# Editing a minibinder against a COX assembly protein

The target is the COX assembly mitochondrial protein from Wallemia.

Target sequence: MRILSRREDEEIVKQHKQLGLQHCHHLVQQFAECTTNRTISVLWACRKPHKELNSCLAQFNSEEALDAAKEEYLKKRDF

Starting binder sequence: SIMAFLKEQLPFLKAEFPLNVPVAEYLIELSGGKTKAFYEEEIRRKAEGLQEFEAFVQEAEAQGVDQ

All structures here are computed models, and the binding outcomes are predictions drawn from them, not measurements.

## Design 1

Consider the binder edits Phe12 to Asp, Glu42 to Ile and Lys46 to His. Do they raise, lower or preserve predicted binding?

Result: They lower it, so the starting binder remains the parent sequence, the best so far and the base for further edits. In the parent, Phe12 on the first helix rests against target Leu43 and His50, while Glu42 and Lys46 on the second hydrogen-bond to the target backbone at Asn37 and Thr35, respectively. The variant cannot be placed reliably, so loss of these contacts is only an inference.

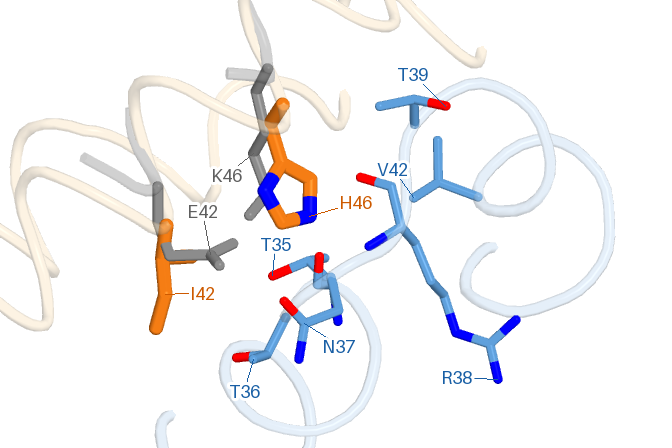
Glu42 to Ile and Lys46 to His overlaid on the parent's pose near target Thr35 to Thr39, with old side chains gray, new ones orange and target residues blue. Each close-up shows one of several predicted models, with close polar atoms joined by dashes; only those that persist from model to model count as bonds in the text.

## Design 2

What impact does Glu42 to Gln have on predicted binding strength?

Result: It increases, and this design becomes the parent sequence. Gln42 keeps the contact with target Thr36 and the hydrogen bond to the Asn37 backbone, and adds a bond to the Asn37 side chain. An amide can donate hydrogen bonds as well as accept them, unlike a carboxylate, which probably explains the gain.

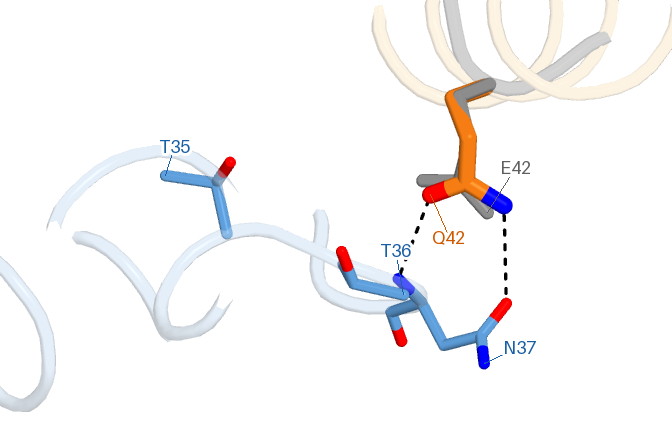
Glu42 to Gln beside target Thr35, Thr36 and Asn37.

## Design 3

Does predicted binding get better or worse with Gln58 to Lys?

Result: Most likely neither, and the parent stays. Position 58 lies on the binder's second helix, where neither side chain makes lasting contact with the target.

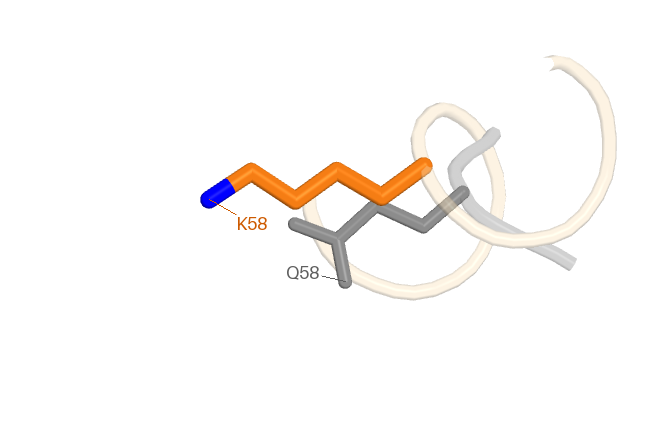
Gln58 to Lys, with no target residue near enough to draw.

## Design 4

Would the Arg45 to Lys variant be expected to bind better or worse than the parent sequence?

Result: About the same, so Arg45 stays. This second-helix arginine hydrogen-bonds to target Asn37, whereas lysine only grazes target Thr39. The arginine's bond appears dispensable.

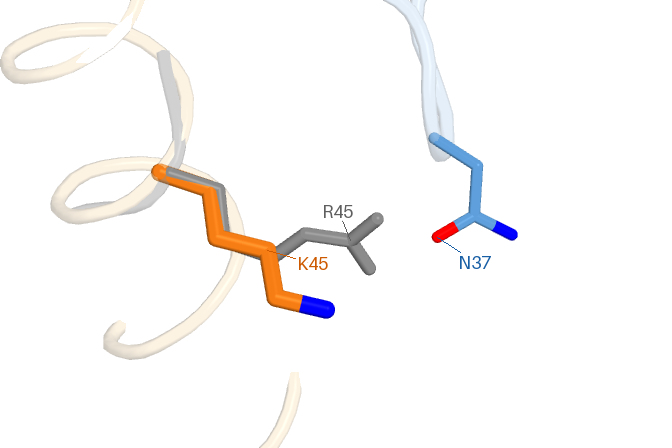
Arg45 to Lys beside target Asn37.

## Design 5

With Glu16 to Asp, Pro22 to Glu and Leu30 to Ala, would the binder hold the target more firmly?

Result: Yes, a firmer hold is predicted, and all three first-helix edits enter the parent sequence. Glu16 lay against target Phe31, Val42 and His50; the shorter Asp16 stays against His50 and hydrogen-bonds to it. Pro22 only brushed target Leu21, whereas Glu22 forms a salt bridge with target Lys17. Ala30 gives up a faint contact with target His25.

Elsewhere, binder Leu13 gains target Ile40, while binder Phe12 loosens from target Leu43 and Arg47. The new polar bonds may help, as may removing a proline from a helix, but no edit is tested alone.

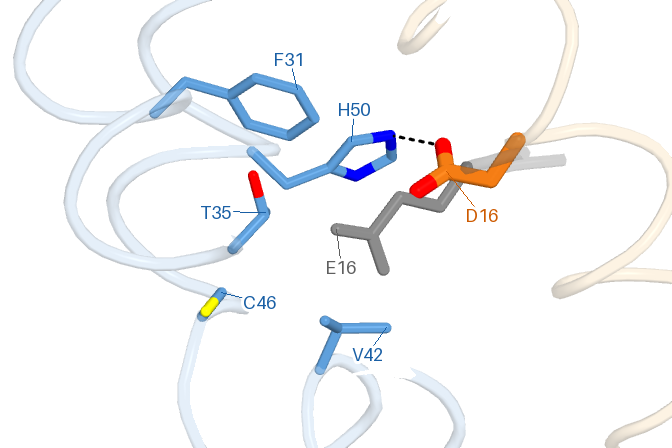
Glu16 to Asp near target Phe31, Val42 and His50.

## Design 6

Consider Phe12 to Leu, Phe38 to Thr and Lys46 to Leu. Do they raise, lower or preserve predicted binding?

Result: They lower it, and the parent stays. Leu46 settles against target Val42 and Leu43, but its side chain cannot make lysine's hydrogen bond to the target Thr35 backbone. Binder positions 12 and 38 shift or lose only light contacts. Binder Asp16 also loses its bond to target His50, and new contacts elsewhere apparently fail to compensate.

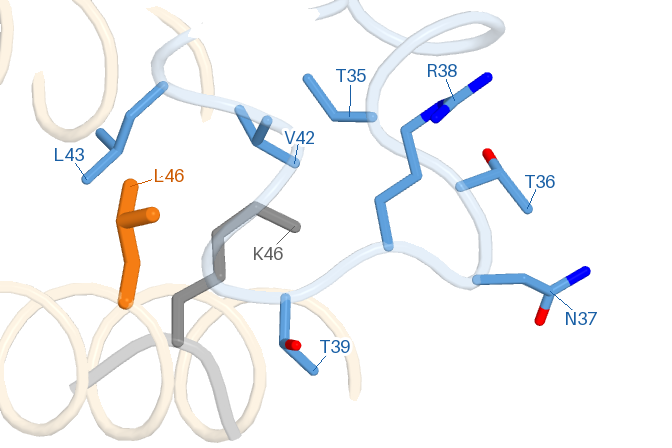
Lys46 to Leu near target Thr35, Val42 and Leu43.

## Design 7

What impact do Leu27 to Arg, Glu29 to Gln and Lys46 to Glu have on predicted binding strength?

Result: It decreases greatly, and the edits are dropped. The modeled complex is too uncertain to show new contacts. Plausibly, Arg27 brings charge to the place where leucine met the target's nonpolar Val28, and Glu46 cannot donate a hydrogen bond to the target backbone. Binder Glu29 had only skimmed target Gln18.

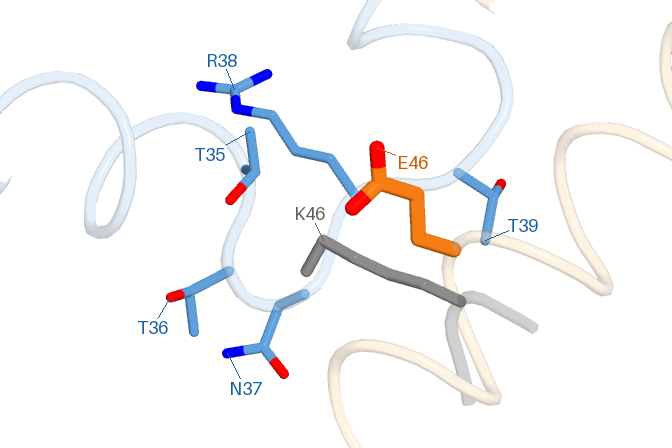
Lys46 to Glu beside target Thr35 to Thr39.

## Design 8

Does predicted binding get better or worse with Ile2 to Thr, Pro11 to Glu and Asn20 to Phe?

Result: Much better, most likely, and this design becomes the parent sequence. On the first helix, Asn20 touched target Phe31; Phe20 covers both Phe31 and Thr35, and its ring plausibly buries more nonpolar surface. Binder Glu8 gains a salt bridge and Gln9 a hydrogen bond, both with target Arg47. Binder Phe12 reaches target Val42, while binder Leu13 leaves target Ile40.

Positions 2 and 11 have no lasting target contact before or after, though replacing Pro11 could steady the helix. The credit therefore belongs to the three edits together.

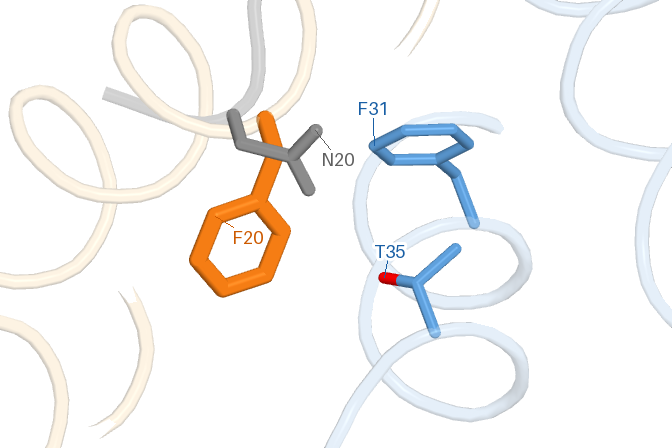
Asn20 to Phe beside target Phe31 and Thr35.

## Design 9

Would a variant with Gln9 to Val, Asp16 to Ser and Leu19 to Met bind better or worse than the parent sequence?

Result: Far worse, by prediction, so the parent stays. Val9 still meets target Leu43 but cannot hydrogen-bond to Arg47. Ser16 loses the bond to target His50, and Met19 trades target Phe31 for Asn54. Fewer polar bonds and poorer coverage of Phe31 may both contribute.

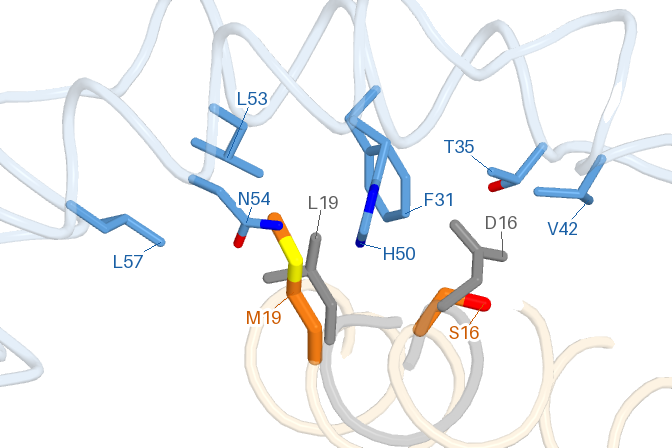
Leu19 to Met and Asp16 to Ser near target Phe31, His50, Leu53 and Asn54.

## Design 10

With Glu29 to Asp, would the binder hold the target more firmly?

Result: No, about as firmly in the model, and Glu29 stays. Shortening this first-helix side chain removes a marginal contact with target Gln18 that seems to matter little.

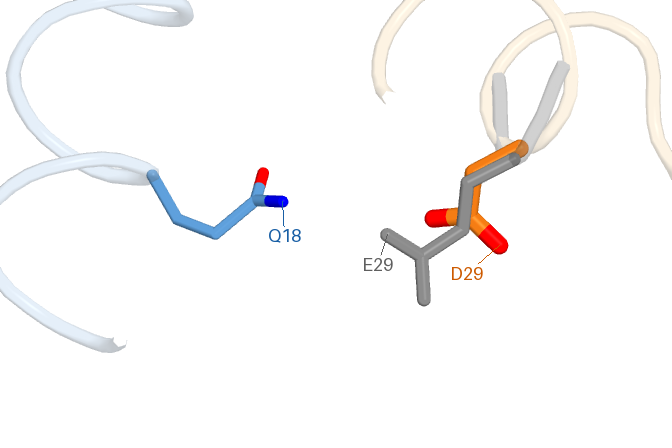
Glu29 to Asp beside target Gln18.

## Design 11

Consider Glu29 to Met. Does it raise, lower or preserve predicted binding?

Result: It preserves it, and the parent is unchanged. Methionine lies more fully against target Gln18 than glutamate does, so an added contact need not bring a benefit.

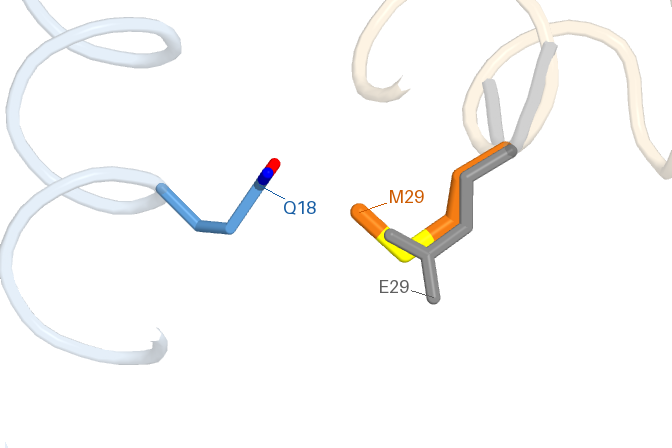
Glu29 to Met beside target Gln18.

## Design 12

What impact does Arg45 to Ser have on predicted binding strength?

Result: It is essentially unaffected, and Arg45 stays. In this parent, arginine only brushes target Asn37 and Thr39, and serine keeps a light touch on Thr39. As with lysine earlier, the position seems tolerant.

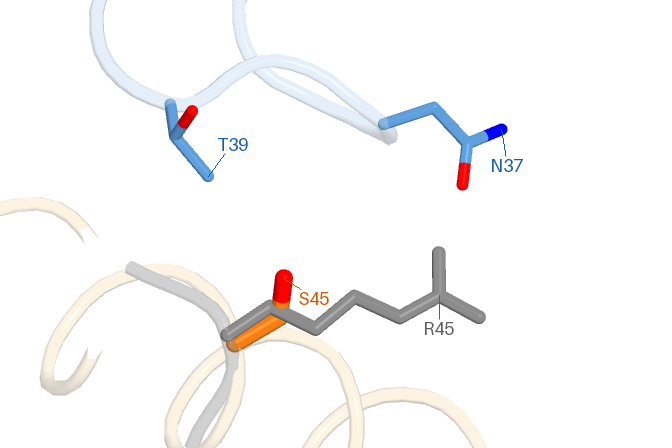
Arg45 to Ser near target Asn37 and Thr39.

## Design 13

Does predicted binding get better or worse with Glu8 to Asp, Asp16 to Ser and Gln42 to Glu?

Result: Much worse, most likely, and the edits are dropped. Asp8 keeps its charge but appears too short for the salt bridge to target Arg47. Ser16 loses the hydrogen bond to target His50. Glu42 holds only the backbone of target Asn37, reversing the favorable edit of design 2.

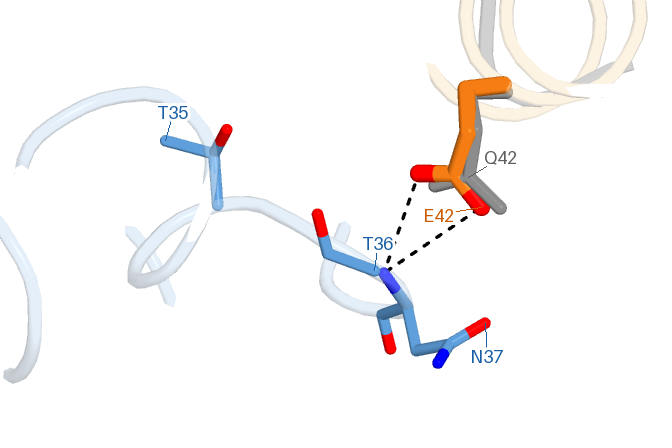
Gln42 to Glu beside target Thr35, Thr36 and Asn37.

## Design 14

Would a variant with Gln42 to Asn, Lys46 to Tyr and Phe53 to Tyr bind better or worse than the parent sequence?

Result: It is predicted to bind far worse, so the parent stays. The shorter Asn42 loses its bonds to target Asn37, and Tyr46 loses those to the target backbone at Thr35 and Arg38. Tyr53 keeps the contact with target Ile40. A weaker grip on the target's loop is a likely cause, though binder Glu8 and Phe12 also lose target Arg47 and Val42, respectively.

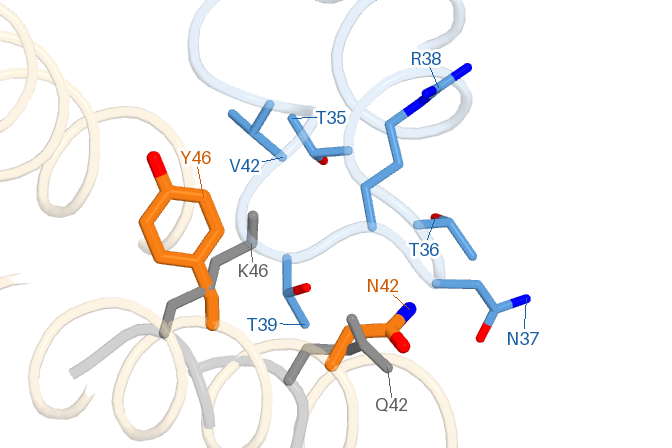
Lys46 to Tyr and Gln42 to Asn near target Thr35 to Thr39 and Val42.

## Design 15

With Ala15 to Tyr, Tyr26 to Leu and Lys46 to Asp, would the binder hold the target more firmly?

Result: No, far less firmly by prediction, and the parent stays. The parent's Tyr26 spans target Leu21, Gln22, His25 and Val28 and hydrogen-bonds to His25, which leucine's side chain cannot do. Asp46 should suit backbone carbonyls poorly, and Tyr15 adds bulk near target His50. Without a dependable model of this complex, these reasons remain tentative.

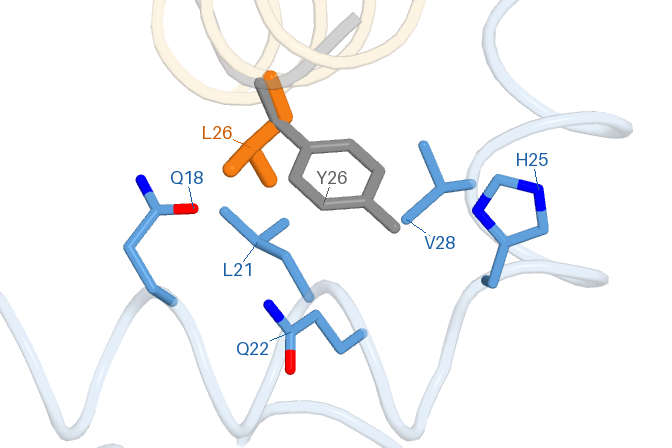
Tyr26 to Leu overlaid on the parent's pose near target Leu21, Gln22, His25 and Val28.

## Design 16

Consider Ala15 to Gly, Leu19 to Lys and Lys46 to Glu. Do they raise, lower or preserve predicted binding?

Result: They lower it sharply, and none is kept. The variant's placement is uncertain, leaving only the parent's contacts as a guide. Lys19 would put a charge where leucine nestles among target Phe31, His50 and Leu53. Glu46 would forfeit the bonds to the target backbone, and glycine may loosen the binder's first helix.

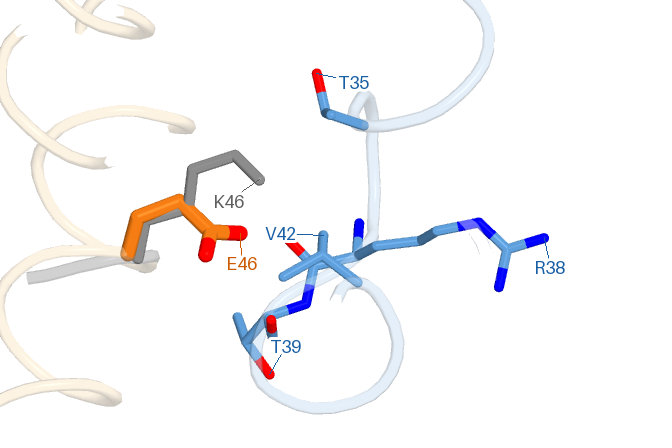
Lys46 to Glu overlaid on the parent's pose near target Thr35, Arg38, Thr39 and Val42.

## Design 17

What impact do Asp16 to Ser, Glu22 to Gln and Ser31 to Asn have on predicted binding strength?

Result: It decreases, and the parent stays. Ser16 again lacks the bond to target His50, and neutral Gln22 cannot form the salt bridge with target Lys17. Binder position 31 has no stable target contact either way, so losing the acids is the likelier cause.

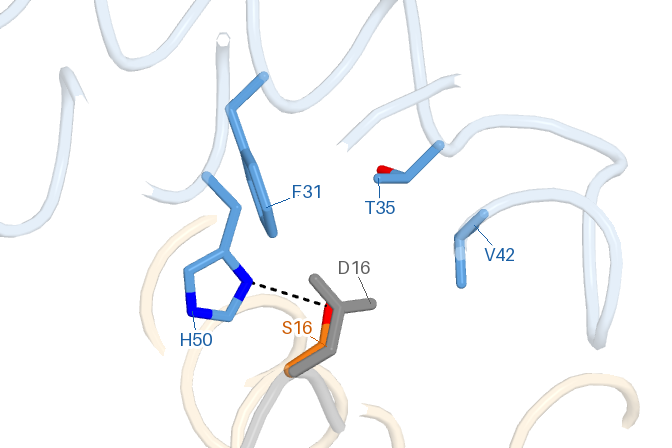
Asp16 to Ser near target Phe31, Thr35, Val42 and His50.

## Design 18

Does predicted binding get better or worse with Thr2 to Ile, Glu25 to Lys and Glu29 to Pro?

Result: Most likely neither, and the parent stays. These first-helix positions have little or no target contact. Yet proline usually strains a helix, and binder Glu22 loses its salt bridge with target Lys17. The contacts do not explain this tolerance, though it suggests that the bridge is not essential.

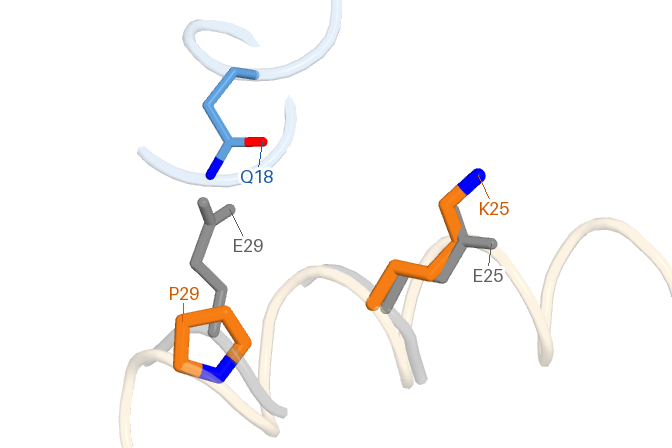
Glu29 to Pro and Glu25 to Lys near target Gln18.

## Design 19

Would a variant with Phe12 to Asp, Glu22 to Val and Phe53 to Val bind better or worse than the parent sequence?

Result: Far worse, by prediction, and the edits are dropped. Phe12 lies against target Val42, Leu43, Arg47 and His50, whereas Asp12 retains only Leu43. Val22 swaps the bridge to target Lys17 for contact with Leu21, and Val53 still meets target Ile40. Binder Glu8, Gln9 and Asp16 also lose their polar bonds, suggesting that the ring helps seat this stretch of helix.

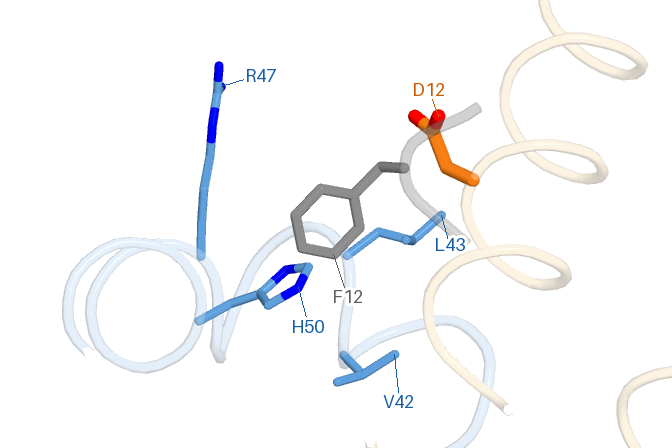
Phe12 to Asp near target Val42, Leu43, Arg47 and His50.

## The final sequence

Design 8 is the best overall, with a confidently modeled interface and far better predicted binding than the start. It carries Ile2 to Thr, Pro11 to Glu, Glu16 to Asp, Asn20 to Phe, Pro22 to Glu, Leu30 to Ala and Glu42 to Gln.

Final binder sequence: STMAFLKEQLEFLKADFPLFVEVAEYLIEASGGKTKAFYEEQIRRKAEGLQEFEAFVQEAEAQGVDQ

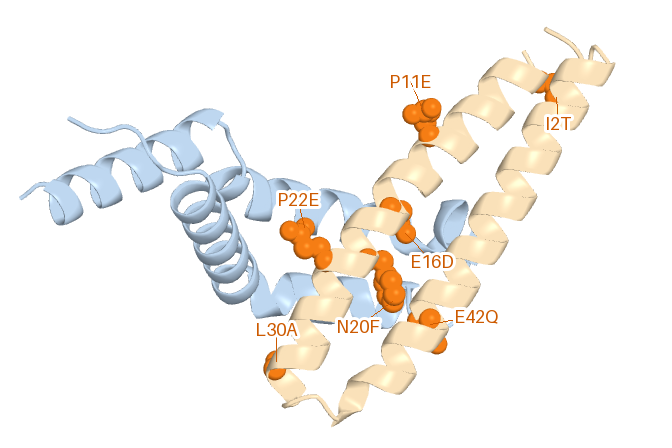
The whole final complex, with the target pale blue, the binder pale orange and side chains that differ from the start as orange spheres.

## What this target wants from a binder

The predictions favor an aromatic and nonpolar face on the binder's first helix: Phe12 against target Val42 and Leu43, Leu19 and Phe20 around target Phe31, and Tyr26 and Leu27 by target Val28. Binder Leu13 and Val23 complete this face but are untested.

Around it, they favor polar side chains of suitable reach: Glu8 and Gln9 for target Arg47, Asp16 for target His50 and, less certainly, Glu22 for target Lys17. On the second helix, they favor the hydrogen-bond donors Gln42 and Lys46, facing target Thr35 to Arg38. Only the benefit of Gln42 is isolated by a single edit.

Binder positions 29, 45 and 58 tolerate the substitutions tried. The predictions argue against charge at positions 12, 19 and 27, serine at 16 and every tested replacement of Lys46, although each of these comes in combination with other edits.